# Shaping a nanobody against fruit fly TTLL3B

The surface this nanobody covers on tubulin glycylase 3B (TTLL3B) from Drosophila melanogaster lies where β-strands meet helices. It offers an exposed strand edge, a largely hydrophobic pocket and a rim of charged side chains. All structures and outcomes here are computed rather than measured, with each effect judged by comparing predicted interfaces.

The target sequence, possibly one domain of the protein: LEERMAFIEDYQQTQARSLLLYVREHQPAELISENGTIFSTTLDFALGKVKKMVRHAEHYSLDDARIKPPTPAEIVENQTFMVQSTDVLKSNAKFKVSEKVMAEYARLAGLYLDQIESLRPDYRWDGSRNLWILKPGYQSRGIGIVIRSSLDDILQWTSNNQNKKYIVQKYIERPLLIYRTKFDIRQYMLLTITDTKVSIWTYRDCYLRFSSQEFTMDDLRESIHLTNNSVQKRYKNKTNRDSRLPKNNMWSLDQFKNYLRIMGAPDGSWSKTYNGFKQNLVAVVMASLDETELLQNAFELYGCDFMLDEHYNPILIEINSTPDLSPSTEITARICPMVLKDCIRVVVDLPKNPTAAT

The starting nanobody: EVQLVESGGGLVQAGGSLRLFCAASGFTFDSYAMAWLRQAPGKRREWVAYITRSGYTDYADSVKDRFTISRDNAKNTVSLQMNSLKPEDTAIYFCAADTGWEVVYGESPSDYNYWGQGTQVTVSS

In silico complex, binder last:
């Protein structure tokens, strides 16, 4: 119950931010009409909601004394906001205000979004569609993942699966695209445990996996949005797909680096991305480590999936404890056996060769 | 027995060029990525350049655009062309064979299976 109420609040906060993002991304004249059905009070509510979020983020310890249920008036206000904002975001409903008034709201939206994004940098990856991804917590290797936008649909879906645990996460609407196509990067990670010490290793090579269709937010089909190998191998490439993309839907790291060079990416962009992989993986592993199980000479291999944002910053999507190492393309036929060989070199050969240490 | 033997070091004036070579024997050379590292007096060993099994290269920022790593799998050699040398480049340069994995946290053995004994490069002003 408390987790359900917390999610509903997160959803409503996300709706407020989504409306402000929508307003910031459009010219004021595009947002208004004399026959508009949306009043400025909807914008006032969204601005107020985000302002409260900024205050809570800045003064967290002062505001956590108690939980207050909403008043009946606040419930009605929230419902009215949700209906009107949904009409704007989903049905392109127009505001009934002057262009000057709308321009001032756009300025305030930008100001408040900049404030909250400075405190919560991950909000920069959100779009204006209030989309959420639902992942099964017990079998989440790409199986059973769905994307939903409706609060009622999300709540109904989790109720229908009440004896199972789900993770509900905000969907990343602004991933970097290559030739208008979504991709992820498979990065391998190795954990080794010697005595009481854990070591975290990242593999120097990786590969990209592309979806079979061009990216669009107008269609939430898995063939567009879930880059998991288990999903994408069931689909054929669409004829409108850019011809510069590989037919087998994979690029080597070298092909990606060449793409970065051709597109004029800043020098060191790959190094920045790879350093971000390292930082993300260390943070996740260290947050997950409990003290209890330090088996001598243990190791575990993980397949880690990343997306990038438009500035080539990595976004960790998933860590798979049983990665598929079967060769499916010429790229995986080379990399997957080499990952295994190099694990042996770390786990077995390196400890046996004292002159290899520095 | 595994050996990595560096050569080509020496004394050179600032702005000059030098080419280092590393000859490998006793292991399957084309199964390893190769690297050059260097150690200046009183400092930690630092990575300089890296070349994958397939020939992709990467460089430390301090040497980028001045140094070029290359490999010849038929001759089991890796080389480092060093141009526009600066006094800061003075160091012992080491050739190393790479495991493919980089340690990013924790205390662990070296990233590199095999090391050479090094060759001295001295850049005078």
């Amino acid at each position: 119950l408390e987790e359900r109420m917390a999610f509903i609040e997160d959803y409503q906060q996300t709706q407020a931010r989504s409306l402000l993002l929508y307003v910031r991304e459009h010219q004021p004249a595009e947002l208004i009409s004399e026959n508009g059905t949306i009043f400025s009070t909807t914008l006032d509510f969204a601005l107020g909601k985000v302002k409260k979020m900024v205050r809570h983020a800045e003064h967290y310890s002062l505001d956590d004394a108690r939980i207050k249920p909403p008043t009946p008036a606040e419930i009605v206000e929230n419902q009215t906001f949700m209906v009107q904002s949904t009409d704007v975001l989903k049905s392109n409903a127009k505001f009934k205000v002057s262009e000057k008034v709308m321009a001032e709201y756009a300025r305030l939206a930008g100001l408040y979004l900049d404030q909250i994004e400075s405190l919560r940098p991950d909000y920069r990856w959100d779009g204006s569609r209030n989309l959420w991804i639902l992942k099964p917590g017990y079998q989440s290797r790409g199986i059973g993942i769905v994307i939903r936008s409706s609060l009622d649909d999300i709540l109904q879906w989790t109720s229908n699966n009440q004896n199972k645990k789900y993770i509900v996460q905000k969907y990343i609407e602004r991933p970097l695209l290559i030739y208008r196509t979504k991709f992820d990067i498979r990065q391998y990670m190795l954990l080794t445990i010697t005595d009481t010490k854990v070591s975290i290793w990242t593999y120097r090579d990786c590969y990209l996996r592309f979806s079979s269709q061009e990216f669009t937010m107008d269609d939430l089909r898995e063939s567009i949005h879930l880059t998991n190998n288990s999903v994408q191998k069931r689909y054929k490439n669409k004829t409108n797909r850019d011809s510069r993309l590989p037919k087998n839907n994979m690029w080597s790291l070298d092909q990606f680096k060449n793409y970065l060079r051709i597109m004029g990416a800043p020098d060191g962009s790959w190094s920045k991305t790879y350093n971000g992989f390292k930082q993300n993986l260390v943070a996740v592993v260290m947050a997950s480590l409990d003290e209890t199980e330090l088996l001598q000479n243990a190791f575990e291999l993980y397949g880690c999936d990343f997306m990038l944002d438009e500035h080539y910053n990595p976004i960790l999507i998933e860590i798979n404890s049983t990665p598929d190492l079967s060769p499916s393309t010429e790229i995986t036929a080379r990399i997957c056996p080499m990952v295994l060989k190099d694990c042996i070199r770390v786990v077995v050969d390196l400890p046996k060769n004292p002159t290899a240490a520095t | 027995e595994v050996q990595l033997v560096e050569s080509g070091g020496g004394l050179v004036q600032a702005g000059g060029s030098l080419r280092l070579f590393c000859a490998a024997s006793g292991f399957t050379f084309d199964s390893y990525a190769m690297a050059w590292l260097r150690q200046a007096p009183g400092k930690r060993r630092e990575w300089v350049a890296y070349i994958t099994r397939s020939g992709y290269t990467d460089y430390a920022d301090s040497v980028k655009d001045r140094f070029t790593i290359s490999r010849d799998n038929a001759k089991n050699t890796v080389s480092l062309q060093m141009n526009s040398l600066k006094p800061e480049d003075t160091a012992i340069y080491f050739c190393a064979a790479d495991t493919g994995w980089e340690v990013v946290y924790g205390e662990s053995p070296s990233d590199y299976n095999y090391w050479g004994q090094g060759t001295q490069v001295t850049v005078s002003s």

Numbering is sequential along each chain, with no antibody scheme applied. The binder's CDR3 loop makes backbone hydrogen bonds to target Ile200, Thr202 and Arg204, and sets its Trp101 in the pocket. CDR1 and CDR2 meet the rim. Each round modifies the current lead, initially this starting design, and is compared with it.

## Round 1: Y56S/T99V

The binder is altered by Y56S/T99V, and its predicted grip stays about the same. In CDR2, Tyr56 rests against target Asp254 and Lys257 and hydrogen bonds to the lysine, whereas serine bonds to the aspartate. In CDR3, valine only grazes target Val346, which Thr99 sits against. Neither substitution is kept.

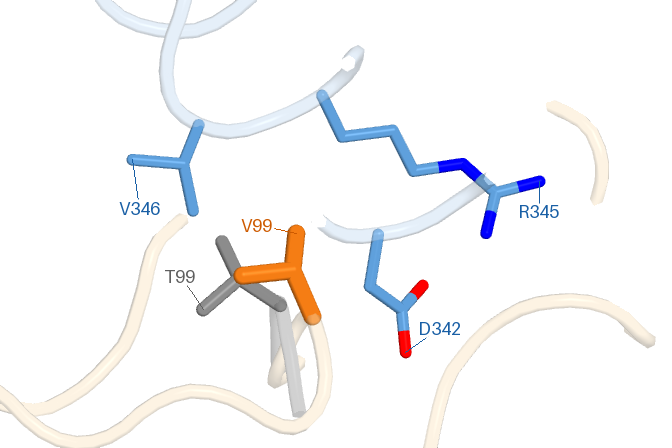
T99V beside target Asp342, Arg345 and Val346, with the old side chain in gray, the new one in orange and target residues in blue. Only one of the repeated predictions is pictured each time, with dashes for its possible hydrogen bonds; the description keeps to bonds found in a majority of the models.

## Round 2: A33T/Y56S

The A33T/Y56S variant is predicted to bind much like the current lead. Thr33 in CDR1 brushes target Arg204, where alanine has no steady contact. Binder Ser56 again trades the tyrosine's contacts for a hydrogen bond to target Asp254, suggesting that the ring is dispensable. The starting design stays.

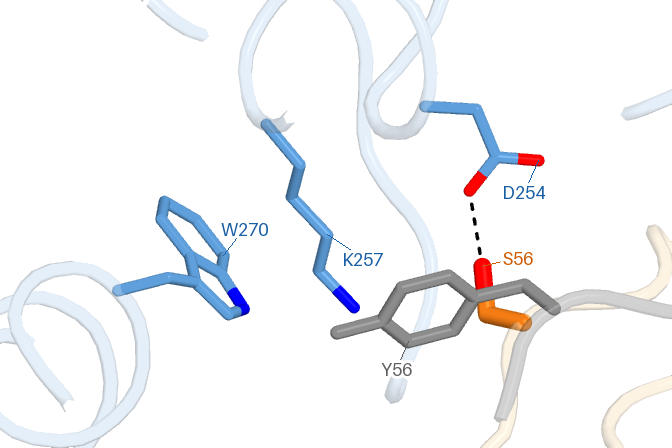
Y56S with target Asp254, Lys257 and Trp270.

## Round 3: R53V/T99K/W101M

For R53V/T99K/W101M, the computed effect on binding is unfavorable. Binder Trp101 fills the pocket, and methionine reaches only part of its lining, losing target Tyr188, Leu301 and Val339, among others. Val53 in CDR2 gives up the arginine's salt bridge to target Asp342, while binder Lys99 gains one to target Asp349.

An underfilled pocket is a plausible cause, but the three substitutions cannot be separated. All are dropped.

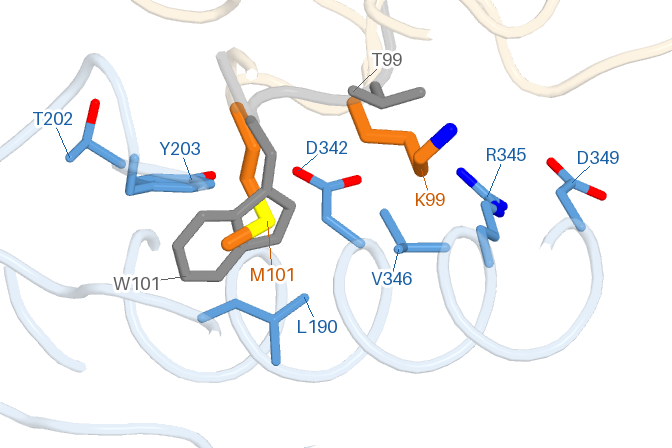
W101M and T99K among target Leu190, Tyr203, Asp342, Val346 and Asp349.

## Round 4: R53Y/Y56W

R53Y/Y56W has this predicted consequence for complex formation: little difference. Binder Tyr53 keeps the contact with target Met338 but cannot form the arginine's salt bridge. Binder Trp56 spreads across target Asp205, Leu253, Asp254 and Arg334, hydrogen bonding to Asp254. The wider contact may offset the lost charge pair, and the lead is unchanged.

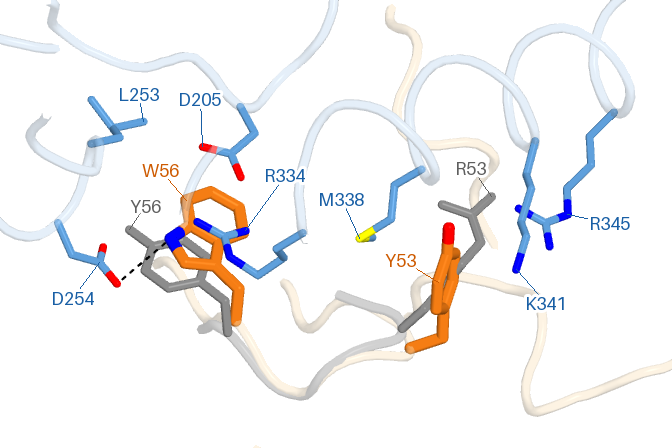
Y56W and R53Y near target Asp254, Arg334 and Met338, with the old binder laid onto the new pose.

## Round 5: A33T/Y56S/V103L

With A33T/Y56S/V103L, the binder's modelled grip tightens slightly. Its Thr33 and Ser56 behave as in round 2, and its Leu103 lies against target Trp201, as valine does. Binder Thr99 also gains contact with target Asp342 and Arg345.

Only V103L distinguishes this variant from round 2, so the longer side chain may fit the target's ring a little better. All three substitutions enter the lead.

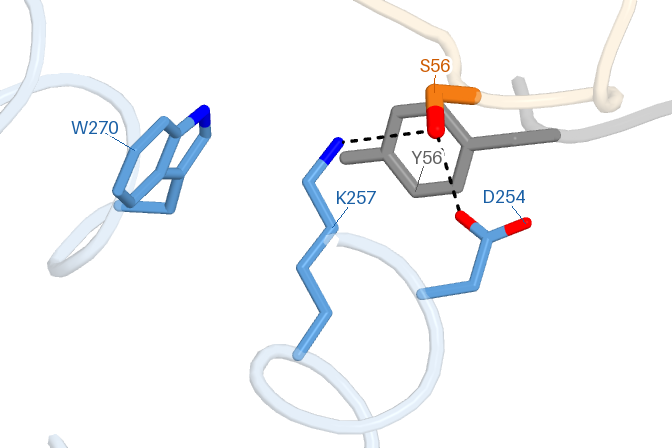
Y56S alongside target Asp254, Lys257 and Trp270.

## Round 6: T99Q/G100E

The T99Q/G100E variant is about level with the current lead in predicted binding. Binder Gln99 reproduces the threonine's contacts. Binder Glu100 keeps the glycine's backbone bonds and adds contact with target Tyr203, but brings a negative charge near target Asp205. These effects may cancel, and neither substitution is retained.

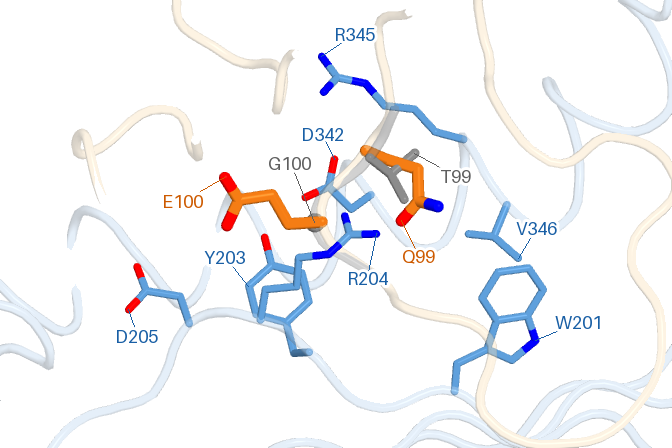
T99Q and G100E with target Tyr203, Arg204, Asp205 and Asp342.

## Round 7: S54R/K64R/L103V

The predicted call on S54R/K64R/L103V is neutral. Ser54 in CDR2 only skims the target, while arginine lies against target Arg334, adding contact but pairing like charges. Framework Arg64 lightly meets target Ser271, and binder Val103 stays on target Trp201. The round 5 design remains the lead.

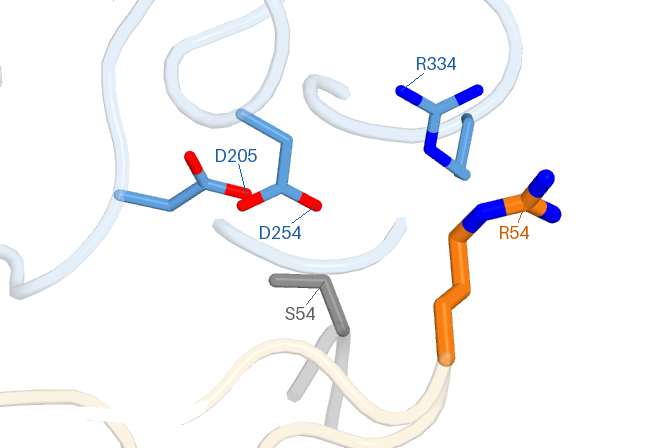
S54R near target Asp205, Asp254 and Arg334.

## Round 8: S54Y/L103V

For S54Y/L103V, the modelled consequence for complex formation is a gain. Binder Tyr54 settles against target Arg334, which serine hardly reaches, and binder residue 103 still contacts target Trp201.

An aromatic ring can lie against arginine without the repulsion expected in round 7. That round also includes L103V, making tyrosine the likelier contributor, though K64R clouds the comparison. The lead now carries A33T/S54Y/Y56S.

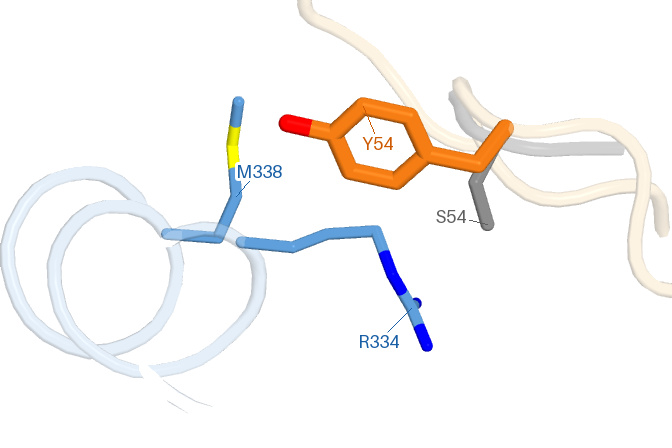
S54Y beside target Arg334 and Met338, with the old binder laid onto the new pose.

## Round 9: Y32H/K64R

Altering the binder by Y32H/K64R loosens its predicted grip. His32 in CDR1 keeps the tyrosine's contact with target Arg345 and adds a hydrogen bond, while binder Ser31 loses its backbone bond to that residue. Framework position 64 has no steady contact in either form. These shifts do not clearly explain the decline, and both substitutions are discarded.

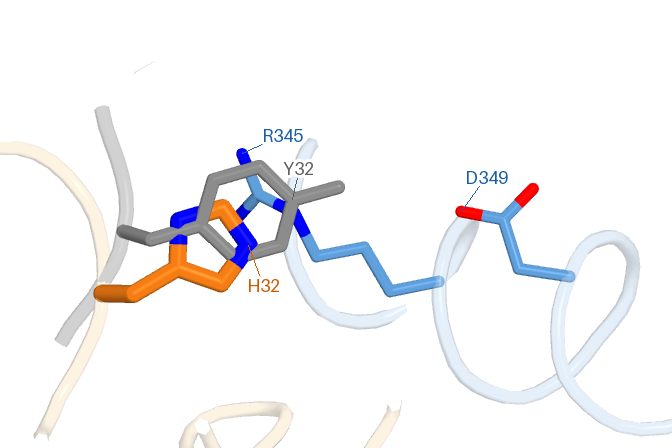
Y32H with target Arg345 and Asp349.

## Round 10: D98W/Y105I

The D98W/Y105I variant is expected to bind about as well as the current lead. In CDR3, Trp98 still lies against target Arg204 but forfeits the aspartate's salt bridge. Binder Ile105 loses the tyrosine's reach to target Met286 while preserving the backbone bond to target Ile200. Both positions seem to have some latitude, but the lead stands.

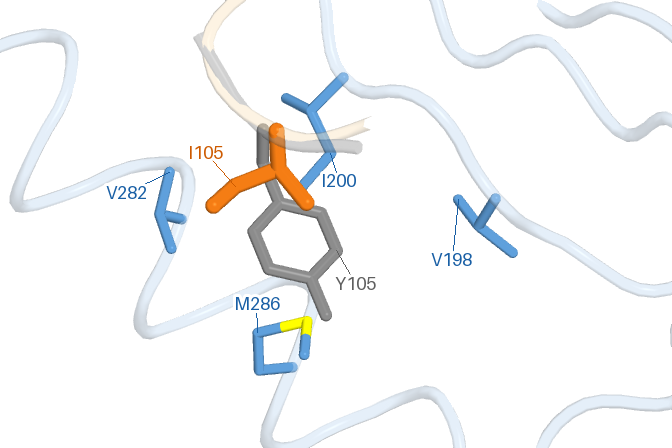
Y105I among target Val198, Ile200, Val282 and Met286.

## Round 11: E102Q/V104W

E102Q/V104W is evaluated for binding, and the prediction is neutral. Binder Gln102 replaces salt bridges to target Arg204 and Lys278 with a hydrogen bond to the arginine. Binder Trp104 gains target Tyr274 but loses the valine's side-chain contact with target Ile200 and Val282. Both positions keep their backbone bonds to the strand, which may explain the tolerance. Neither change is adopted.

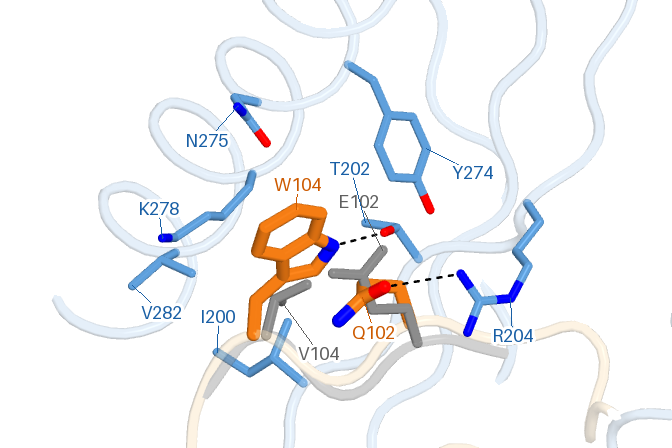
V104W and E102Q near target Ile200, Thr202, Arg204, Tyr274 and Lys278.

## Round 12: Y114H

Y114H makes no appreciable difference to predicted complex formation. At this position at the end of CDR3, tyrosine and histidine alike make only glancing contact with target Asn353. The lead keeps its tyrosine.

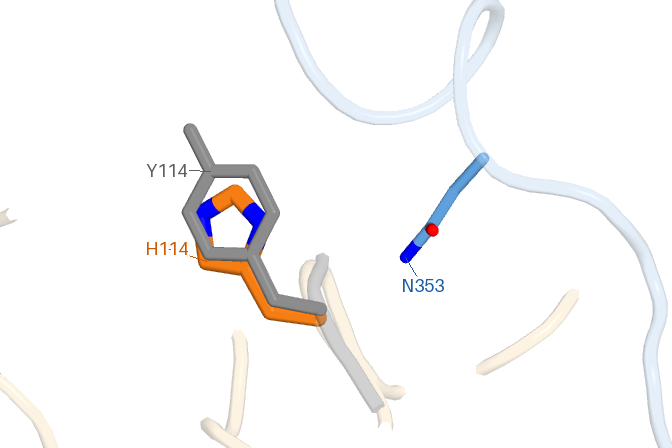
Y114H beside target Asn353.

## Round 13: T33A/Y114H

The binder receives T33A/Y114H, and its computed grip tightens. Its residue 33 has no steady target contact before or after, and its His114 still only grazes target Asn353.

Since Y114H alone is neutral, the comparison points to the restored alanine, by itself or together with histidine. The contacts do not reveal why. The lead becomes S54Y/Y56S/Y114H.

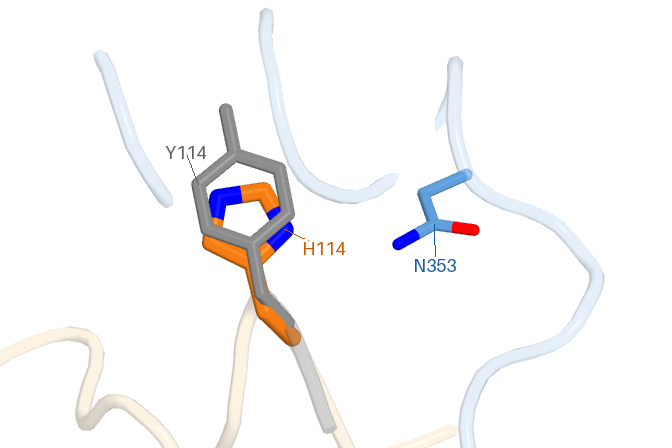
Y114H and nearby target Asn353.

## Round 14: T52N/V103L

The T52N/V103L variant is predicted to be a stronger binder than the current lead. Neither threonine nor asparagine at CDR2 position 52 steadily touches the target, and binder Leu103 takes the valine's place against target Trp201.

A better leucine fit would agree with round 5, although round 8 improves while removing it, and an indirect effect of Asn52 is also possible. Both substitutions are carried forward.

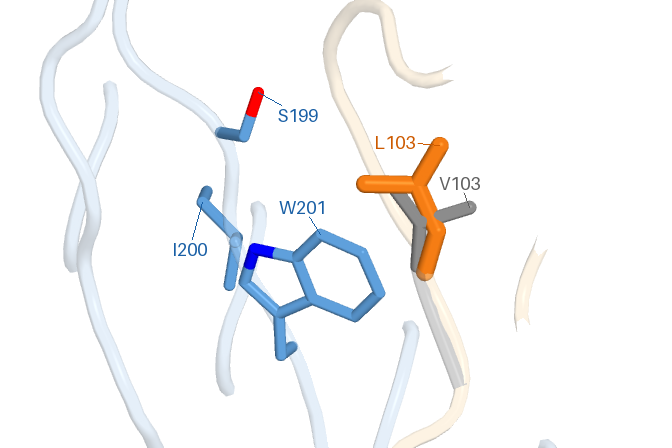
V103L with target Ser199, Ile200 and Trp201.

## Round 15: Y50V/E102W

For Y50V/E102W, the predicted verdict is slightly unfavorable. Val50 in CDR2 loses the tyrosine's contact with target Arg204. Binder Trp102 retains its backbone bond and lies against target Arg204, Tyr274 and Lys278, but lacks the glutamate's salt bridges.

Round 11 tolerates losing those bridges, so charge alone seems an incomplete explanation. The missing tyrosine or the tryptophan's bulk may contribute. The pair is set aside.

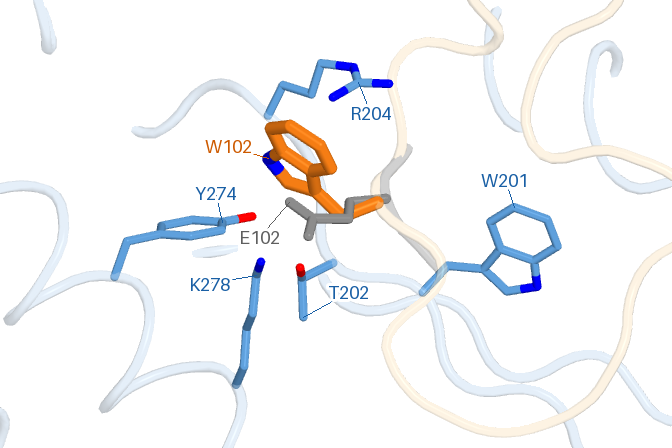
E102W among target Thr202, Arg204, Tyr274 and Lys278.

## Round 16: A33T/K64R

A33T/K64R brings a slight loss in modelled complex formation. Binder Thr33, like alanine, makes no steady target contact, and framework Arg64 just reaches target Ser271. The direction matches the preference for alanine in round 13, but neither substitution is isolated and the contacts offer no clear cause. Neither is kept.

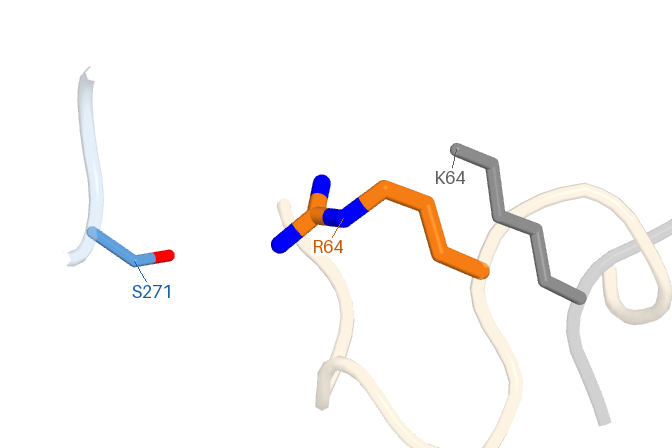
K64R beside target Ser271.

## The resulting design

The best design overall comes from round 14 and carries T52N/S54Y/Y56S/V103L/Y114H. It is predicted to be far better than the start, with moderate confidence in its modelled interface.

Its sequence: EVQLVESGGGLVQAGGSLRLFCAASGFTFDSYAMAWLRQAPGKRREWVAYINRYGSTDYADSVKDRFTISRDNAKNTVSLQMNSLKPEDTAIYFCAADTGWELVYGESPSDYNHWGQGTQVTVSS

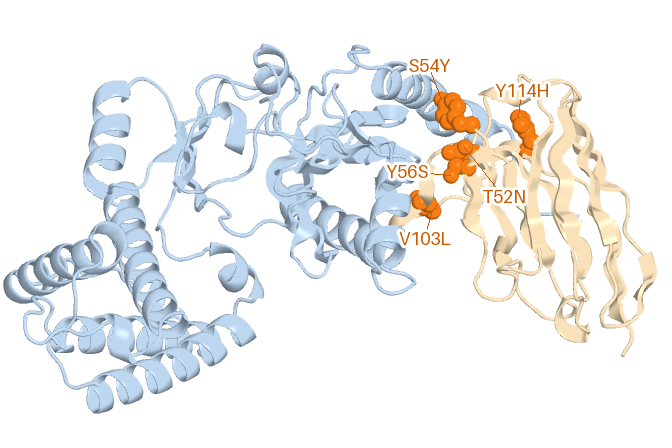
The whole final complex, with the target in pale blue, the binder in pale orange and side chains that differ from the start as orange spheres.

## What this target wants from a binder

The predictions favor a CDR3 that pairs with the target's strand edge through the backbone of binder positions 100, 102, 104 and 105. Several side-chain changes are tolerated there with the pairing intact. Every lead also fills the pocket with binder Trp101 and places an aliphatic residue at 103, leucine in the best design, against target Trp201.

At the rim, the favored arrangement puts binder Tyr54 against target Arg334, binder Tyr32 against target Arg345 and binder Tyr50 against target Arg204, with a salt bridge from binder Arg53 to target Asp342. A small hydrogen-bonding residue suffices at binder position 56. The binder's Asp98 and Glu102 complement target Arg204, though each can be replaced in some combination without predicted cost. Its Asn52 and His114 have no demonstrated benefit of their own.

The predictions lean toward alanine over threonine at binder position 33. They also caution against shrinking the binder's Trp101, Arg53 or Tyr50, or introducing His32, Lys99 or Trp102, although each of these warnings rests on substitutions made in combination.